Researcher: The target is a YerC/YecD family TrpR-related protein from Lysobacter niastensis.

Target sequence: MKRRAQEVDAAEDPMGSLAAAFAGLRSTAQIKAFLEDLCTPAELESMTDRWRVVPLLAEGVPYREIHERTAVSVTTIGRVARTLERGAGGYAAAMARHTKRSR

Starting minibinder: SDSEEEDDAIVEILEKELEKEEKKFKKLSEKKNDPELKKLLKYLFDEMYRYLAMAVREDDEEERERYLEMALIILKIIKKIIEIAENQ

Modeller: Every structure and outcome here is computed rather than measured.

Researcher: If D8S/E19M/Y49D went into the binder, would the complex be more or less stable?

Modeller: Far less stable, by prediction, and no reliable binding pose emerges. The binder's Y49, on helix 2, lies against the target's R64, H67 and V74 and hydrogen-bonds to H67. Aspartate is too short and polar to replace that ring. On helix 1, D8 gives up a salt bridge to the target's R79, while E19 only grazes H67. Losing the ring is a plausible cause, but these mutations aren't separated.

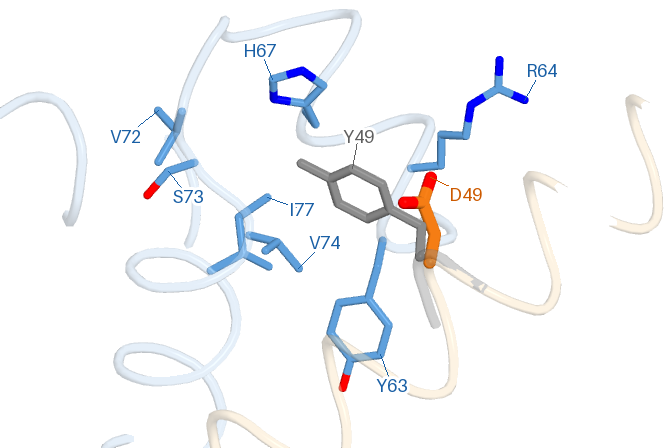
Y49D laid onto the parent's pose, with the old side chain gray, the new one orange and target residues, including R64, H67 and V74, blue. Throughout, dashed lines are the polar contacts of just the one model drawn; some don't hold up in repeat predictions, and the text doesn't count them.

Researcher: How does L52F look for binding?

Modeller: Poor; predicted binding deteriorates. Leucine and phenylalanine at this helix 2 position both rest on the target's V74. The binder gains contacts from V11 and E15 around the target's S73 and T75, but its E4 loses a salt bridge to R82. The rigid ring may shift how the binder sits.

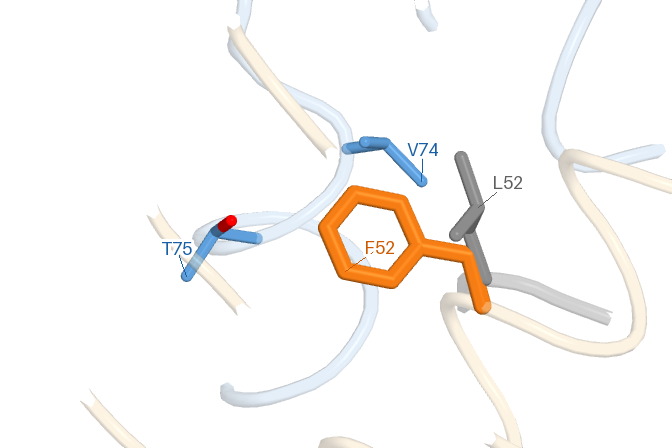
L52F beside the target's V74 and T75.

Researcher: Give me a call on E15D/E22K/K42Y: keep, cut, or indifferent?

Modeller: Cut; predicted binding is much worse, with no dependable placement of the binder. Its E15, on helix 1, touches the target's V74 and hydrogen-bonds to that residue's backbone, which a shorter aspartate may not reach. E22K puts a positive charge where the binder had a salt bridge to the target's R64, and K42 only brushes that arginine. The blame can't be assigned to one mutation.

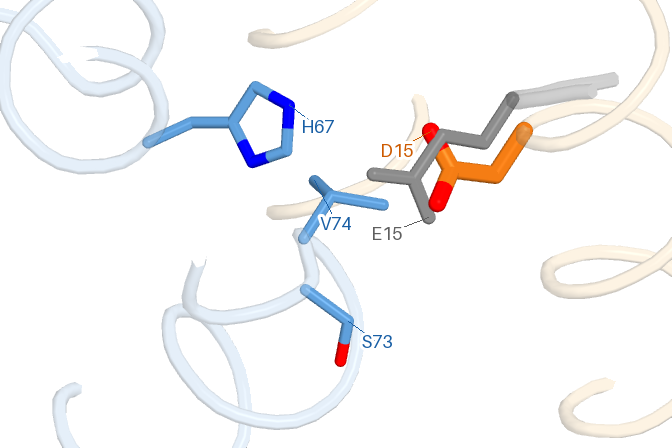
E15D near the target's H67, S73 and V74.

Researcher: Which direction does binding move with I73E?

Modeller: Nowhere; the prediction stays flat. This binder position is on helix 3, and neither side chain makes lasting contact with the target. Elsewhere, the binder's E22 comes near the target's like-charged E68, at no evident cost.

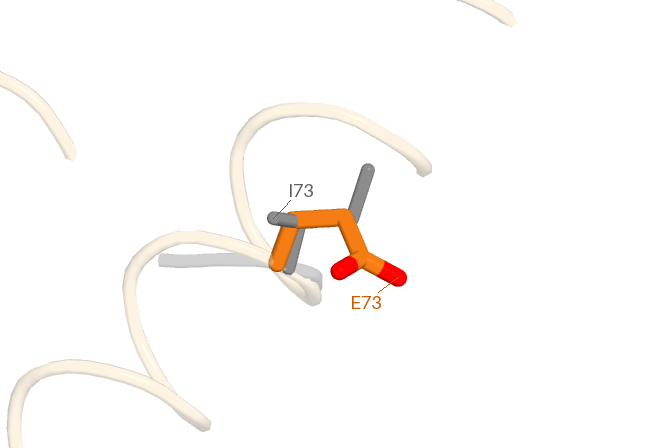
I73E, with no target residue close enough to draw.

Researcher: Would you keep the D8R/D46L/D59G variant or drop it?

Modeller: Drop it; predicted binding suffers badly, and the docking becomes uncertain. Each binder aspartate pairs with target arginine: D8 with R79, D46 on helix 2 with R64, and D59, in the following loop, with R82 and R86. Removing them together and adding a positive charge probably suits this arginine-rich surface poorly.

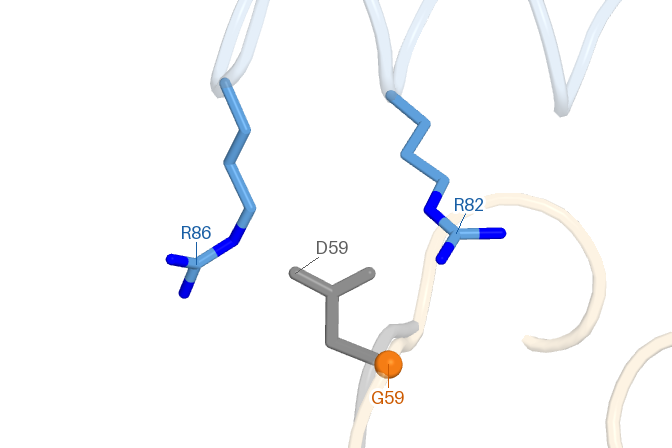
D59G laid onto the parent's pose, with the target's R82 and R86.

Researcher: With E15R/E22H/F45M, is the complex more or less stable?

Modeller: Much less stable in the prediction, which finds no convincing pose. The binder loses the carboxylates that meet the target's V74 backbone and R64, along with the F45 ring on helix 2 that lies against R64. Arginine can't accept a hydrogen bond as glutamate does, though any of these changes could contribute.

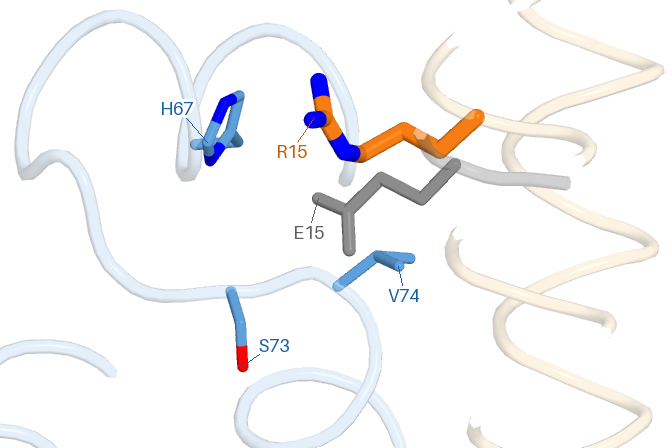
E15R near the target's H67, S73 and V74.

Researcher: How does A53V look?

Modeller: Promising; predicted binding improves, and this becomes the parent sequence. Alanine on helix 2 touches the target's Y63, while valine keeps that contact and reaches I77 too. The extra methyl groups probably fill spare hydrophobic space. The binder's V11 and E12 also settle against the target's T75, its R57 shifts from R82 toward G78, and its L52 eases away from V74.

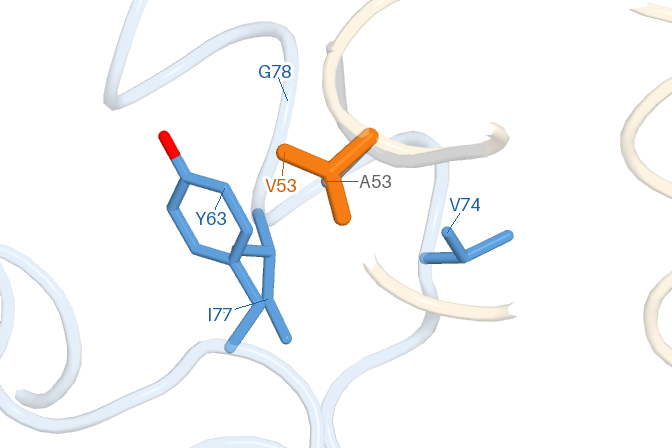
A53V among the target's Y63, V74, I77 and G78.

Researcher: What's your call on R57S?

Modeller: Indifferent; computed binding is flat, so the parent sequence stays. The binder's R57, at the end of helix 2, hydrogen-bonds to the target's Y63, lies on G78 and A81, and forms a salt bridge with E85. Serine loses the polar side-chain links but touches G78 and R82 and retains a backbone hydrogen bond to R86. The arginine seems to add less than its contacts suggest.

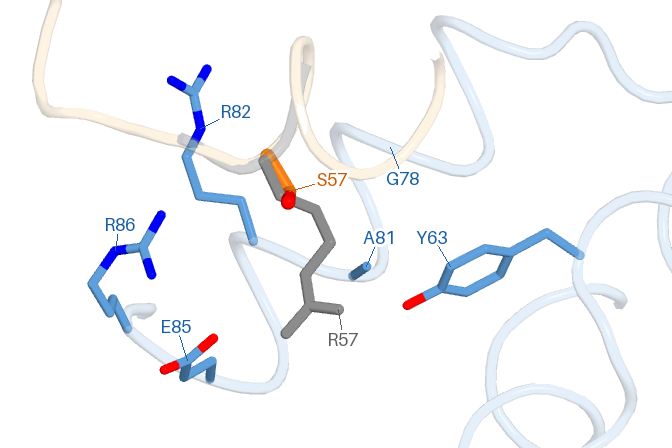
R57S with the target's Y63, G78, A81, R82, E85 and R86.

Researcher: Which way does E4K move binding?

Modeller: Neither way, in the prediction. The binder's E4, near the start of helix 1, forms a salt bridge with the target's R82, whereas lysine makes no stable contact. The binder's E12 gains a hydrogen bond to T75 and its R57 leans on R82. These may compensate, or a salt bridge at the rim may simply be worth little.

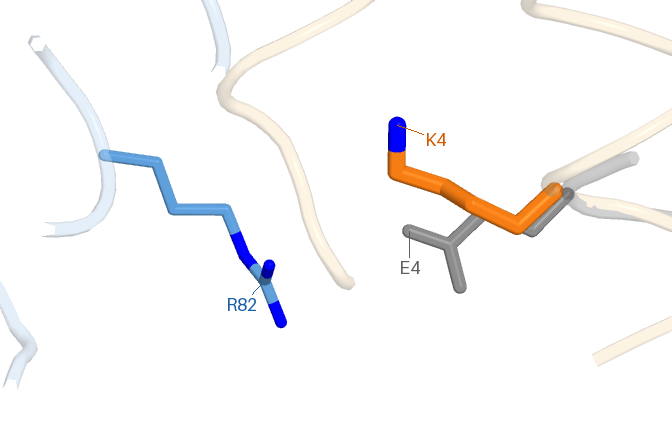
E4K and the target's R82.

Researcher: Would you keep F45W or drop it?

Modeller: Drop it; predicted binding suffers. Both rings sit against the target's R64, so the contacts don't explain the loss. The larger indole may fit less comfortably.

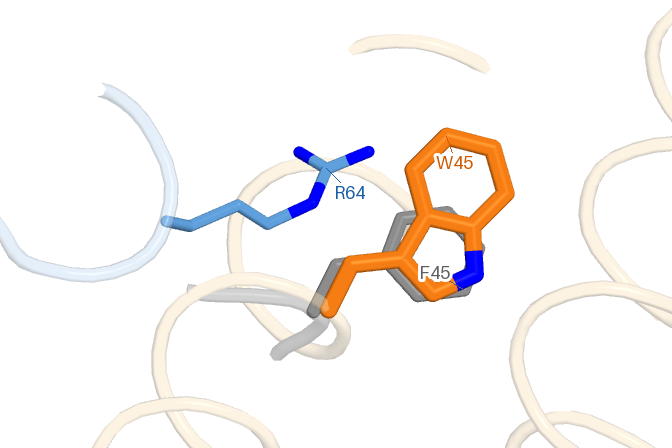
F45W beside the target's R64.

Researcher: If E22M/Y49F/R50Y went in, would the complex be more or less stable?

Modeller: About equally stable, as modelled. The binder's M22 loses the salt bridge to the target's R64. F49 keeps the ring contacts with Y63, R64, H67 and V74 but lacks the hydroxyl that bonded to H67, which the binder's E19 now hydrogen-bonds to instead. Tyrosine at helix 2 position 50 rests on the target's Y63, as arginine did. Some binder contacts with T75 and R64 rearrange or fade. I infer that the ring at 49 matters more than its hydroxyl, although effects could be cancelling.

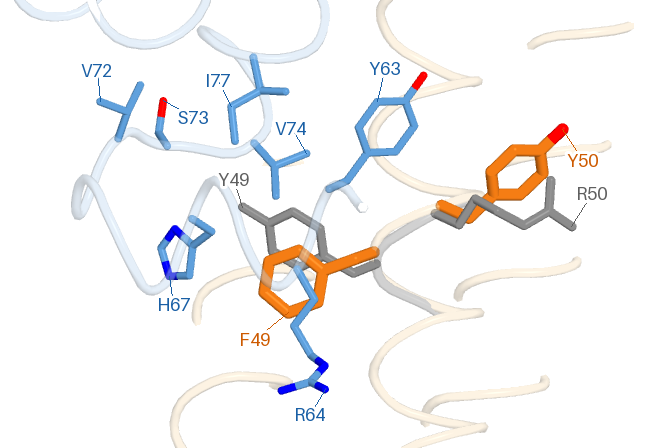
Y49F and R50Y near the target's Y63, R64, H67 and V74.

Researcher: How does R57E look for binding?

Modeller: Poor; binding is expected to deteriorate. Glutamate touches the target's A81 and R82 and keeps the backbone bond to R86, but it puts a negative charge near the target's E85, formerly the salt-bridge partner. Since serine is tolerated here, repulsion is a likelier cause than the missing arginine.

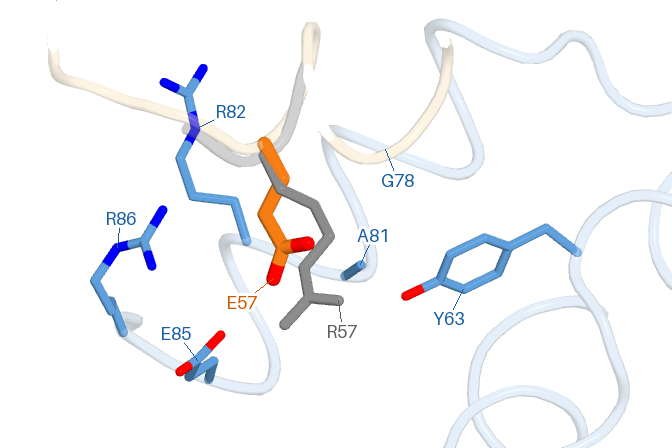
R57E with the target's A81, R82, E85 and R86.

Researcher: Keep, cut, or indifferent on R50Y/R57A/D59E?

Modeller: Indifferent; predicted binding is flat. The binder's Y50 maintains contact with the target's Y63. A57 gives up the arginine's polar links, E59 loses the aspartate's salt bridges to the target's R82 and R86, and both simply touch R82. This end of the interface seems fairly forgiving.

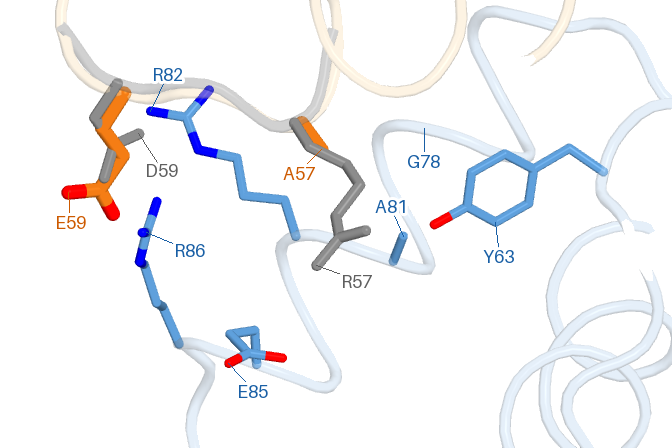
R57A and D59E near the target's R82, E85 and R86.

Researcher: Which direction does binding move with R50Y/L52M/I73E?

Modeller: Upward in the prediction, and all three mutations enter the parent sequence. The binder's L52 was only skimming the target's V74, and methionine packs against it. Y50 lies on the target's Y63 as arginine did, and the binder's E73 stays clear of the interface. A flexible methionine may fit where phenylalanine's rigid ring did poorly. That is a tempting explanation, since I73E alone and the earlier sets containing R50Y were neutral, but no variant isolates L52M.

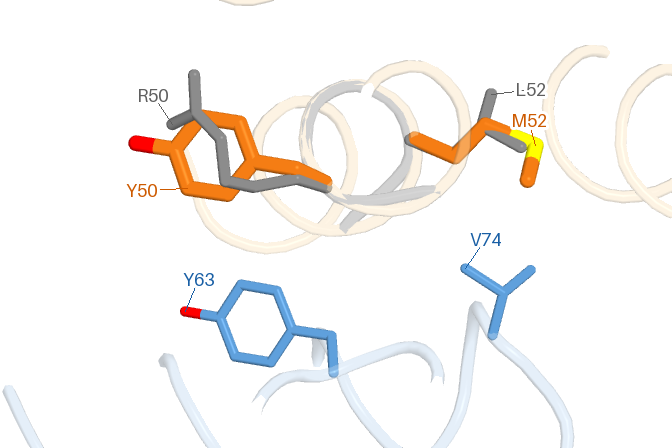
R50Y and L52M with the target's Y63 and V74.

Researcher: Would you keep D8R/E22K/Y49K or drop it?

Modeller: Drop it; predicted binding falls sharply, and no trustworthy arrangement remains. The binder's acidic partners for the target's R79 and R64 both turn positive, and lysine replaces the ring that spans Y63, R64, H67 and V74. Repulsion and lost packing are both plausible, and this step can't distinguish them.

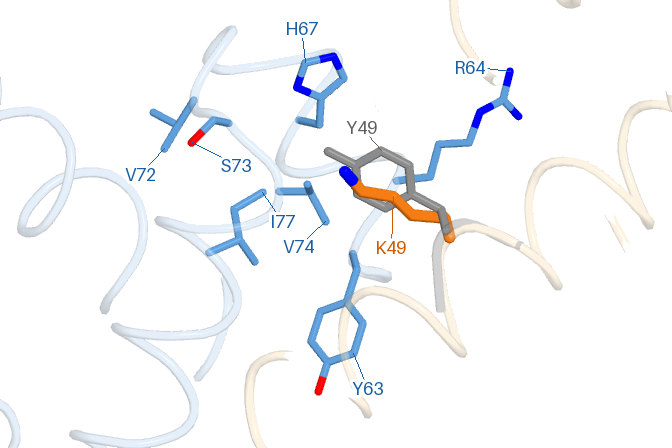
Y49K laid onto the parent's pose, near the target's Y63, R64, H67 and V74.

Researcher: Would D59E alone make the complex more or less stable?

Modeller: It's predicted to be about equally stable. Glutamate preserves the salt bridges to the target's R82 and R86, while its packing shifts from R86 to R82. The binder's loop and these flexible arginines can probably absorb the extra length.

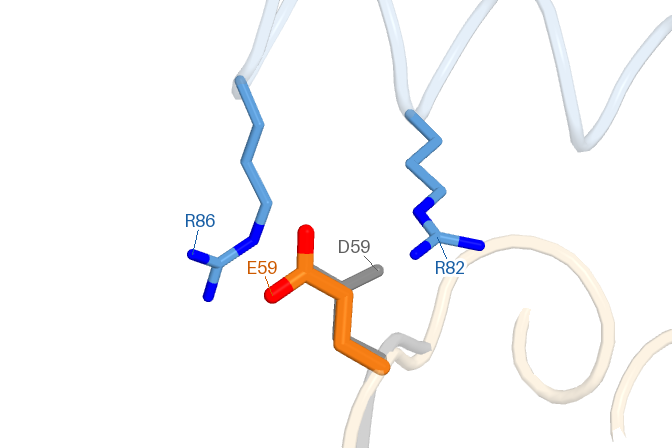
D59E with the target's R82 and R86.

Researcher: And how does R57A look by itself?

Modeller: Unremarkable, with computed binding unchanged. Alanine gives up the links to the target's Y63, E85 and R86 and makes only glancing contact with G78, A81 and R82. That agrees with the serine result: a small neutral residue seems sufficient.

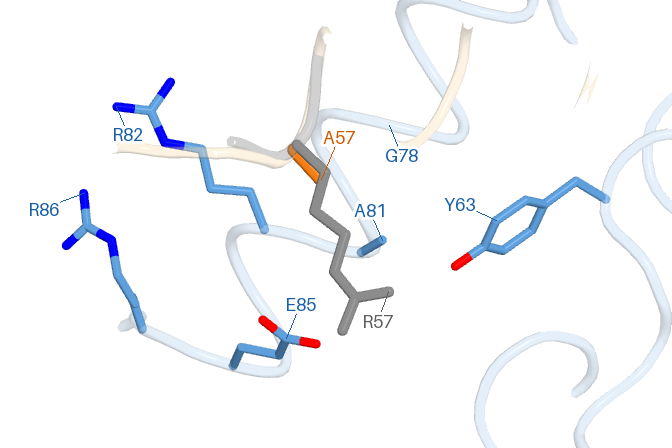
R57A near the target's G78, A81 and R82.

Researcher: Give me a call on D8I.

Modeller: Indifferent; predicted binding holds level. Isoleucine loses the salt bridge to the target's R79 and only brushes that residue and T75. So losing this bridge is unlikely to explain, by itself, the large drops in earlier steps that changed the binder's D8. A positive charge there could still be harmful.

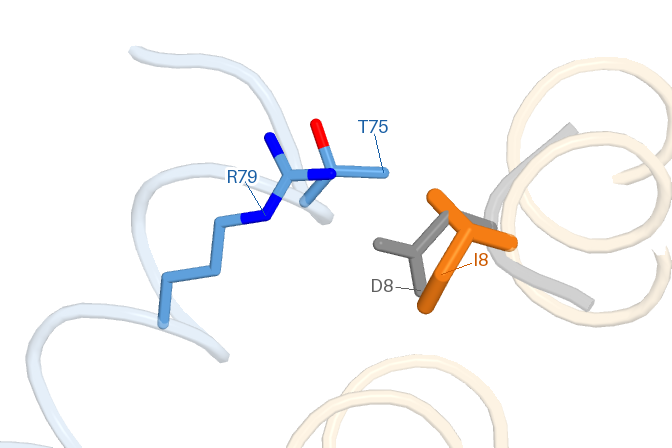
D8I beside the target's T75 and R79.

Researcher: Which design comes out best overall?

Modeller: The one carrying R50Y/L52M/A53V/I73E. Its predicted binding is far better than the starting design's, and its interface is modelled with confidence.

Its sequence is: SDSEEEDDAIVEILEKELEKEEKKFKKLSEKKNDPELKKLLKYLFDEMYYYMVMAVREDDEEERERYLEMALEILKIIKKIIEIAENQ

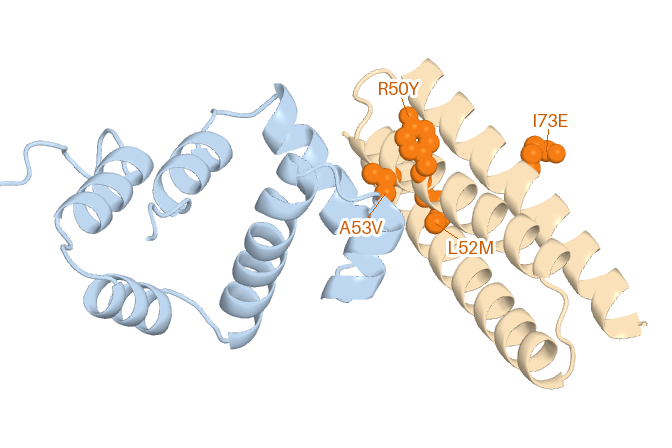
The final complex, with the target pale blue, the binder pale orange and the side chains that differ from the start as orange spheres.

Researcher: What does this target want from a binder?

Modeller: The predictions favor close hydrophobic packing from helix 2 onto the target's Y63, V74 and I77. In the binder, that means valine over alanine at 53, an aromatic ring at 49 and phenylalanine over tryptophan at 45. Methionine at 52 and tyrosine at 50 are supported as part of a combination, while phenylalanine at 52 is disfavored. The binder's V56 lies on the target's T75, G78 and R79 but is never varied.

Around that core, the predictions favor keeping the binder's E15 at the target's V74 backbone, and its D46 and E22 facing R64, though the evidence comes from combined mutations and one variant tolerates methionine at 22. The binder's E4, D8 and R57 can each give up their salt bridges with little predicted cost, and 59 takes either acidic residue. Avoid glutamate at 57, next to the target's E85, and avoid combinations that put a charged residue at 49 or strip away several acidic partners of this positively charged surface.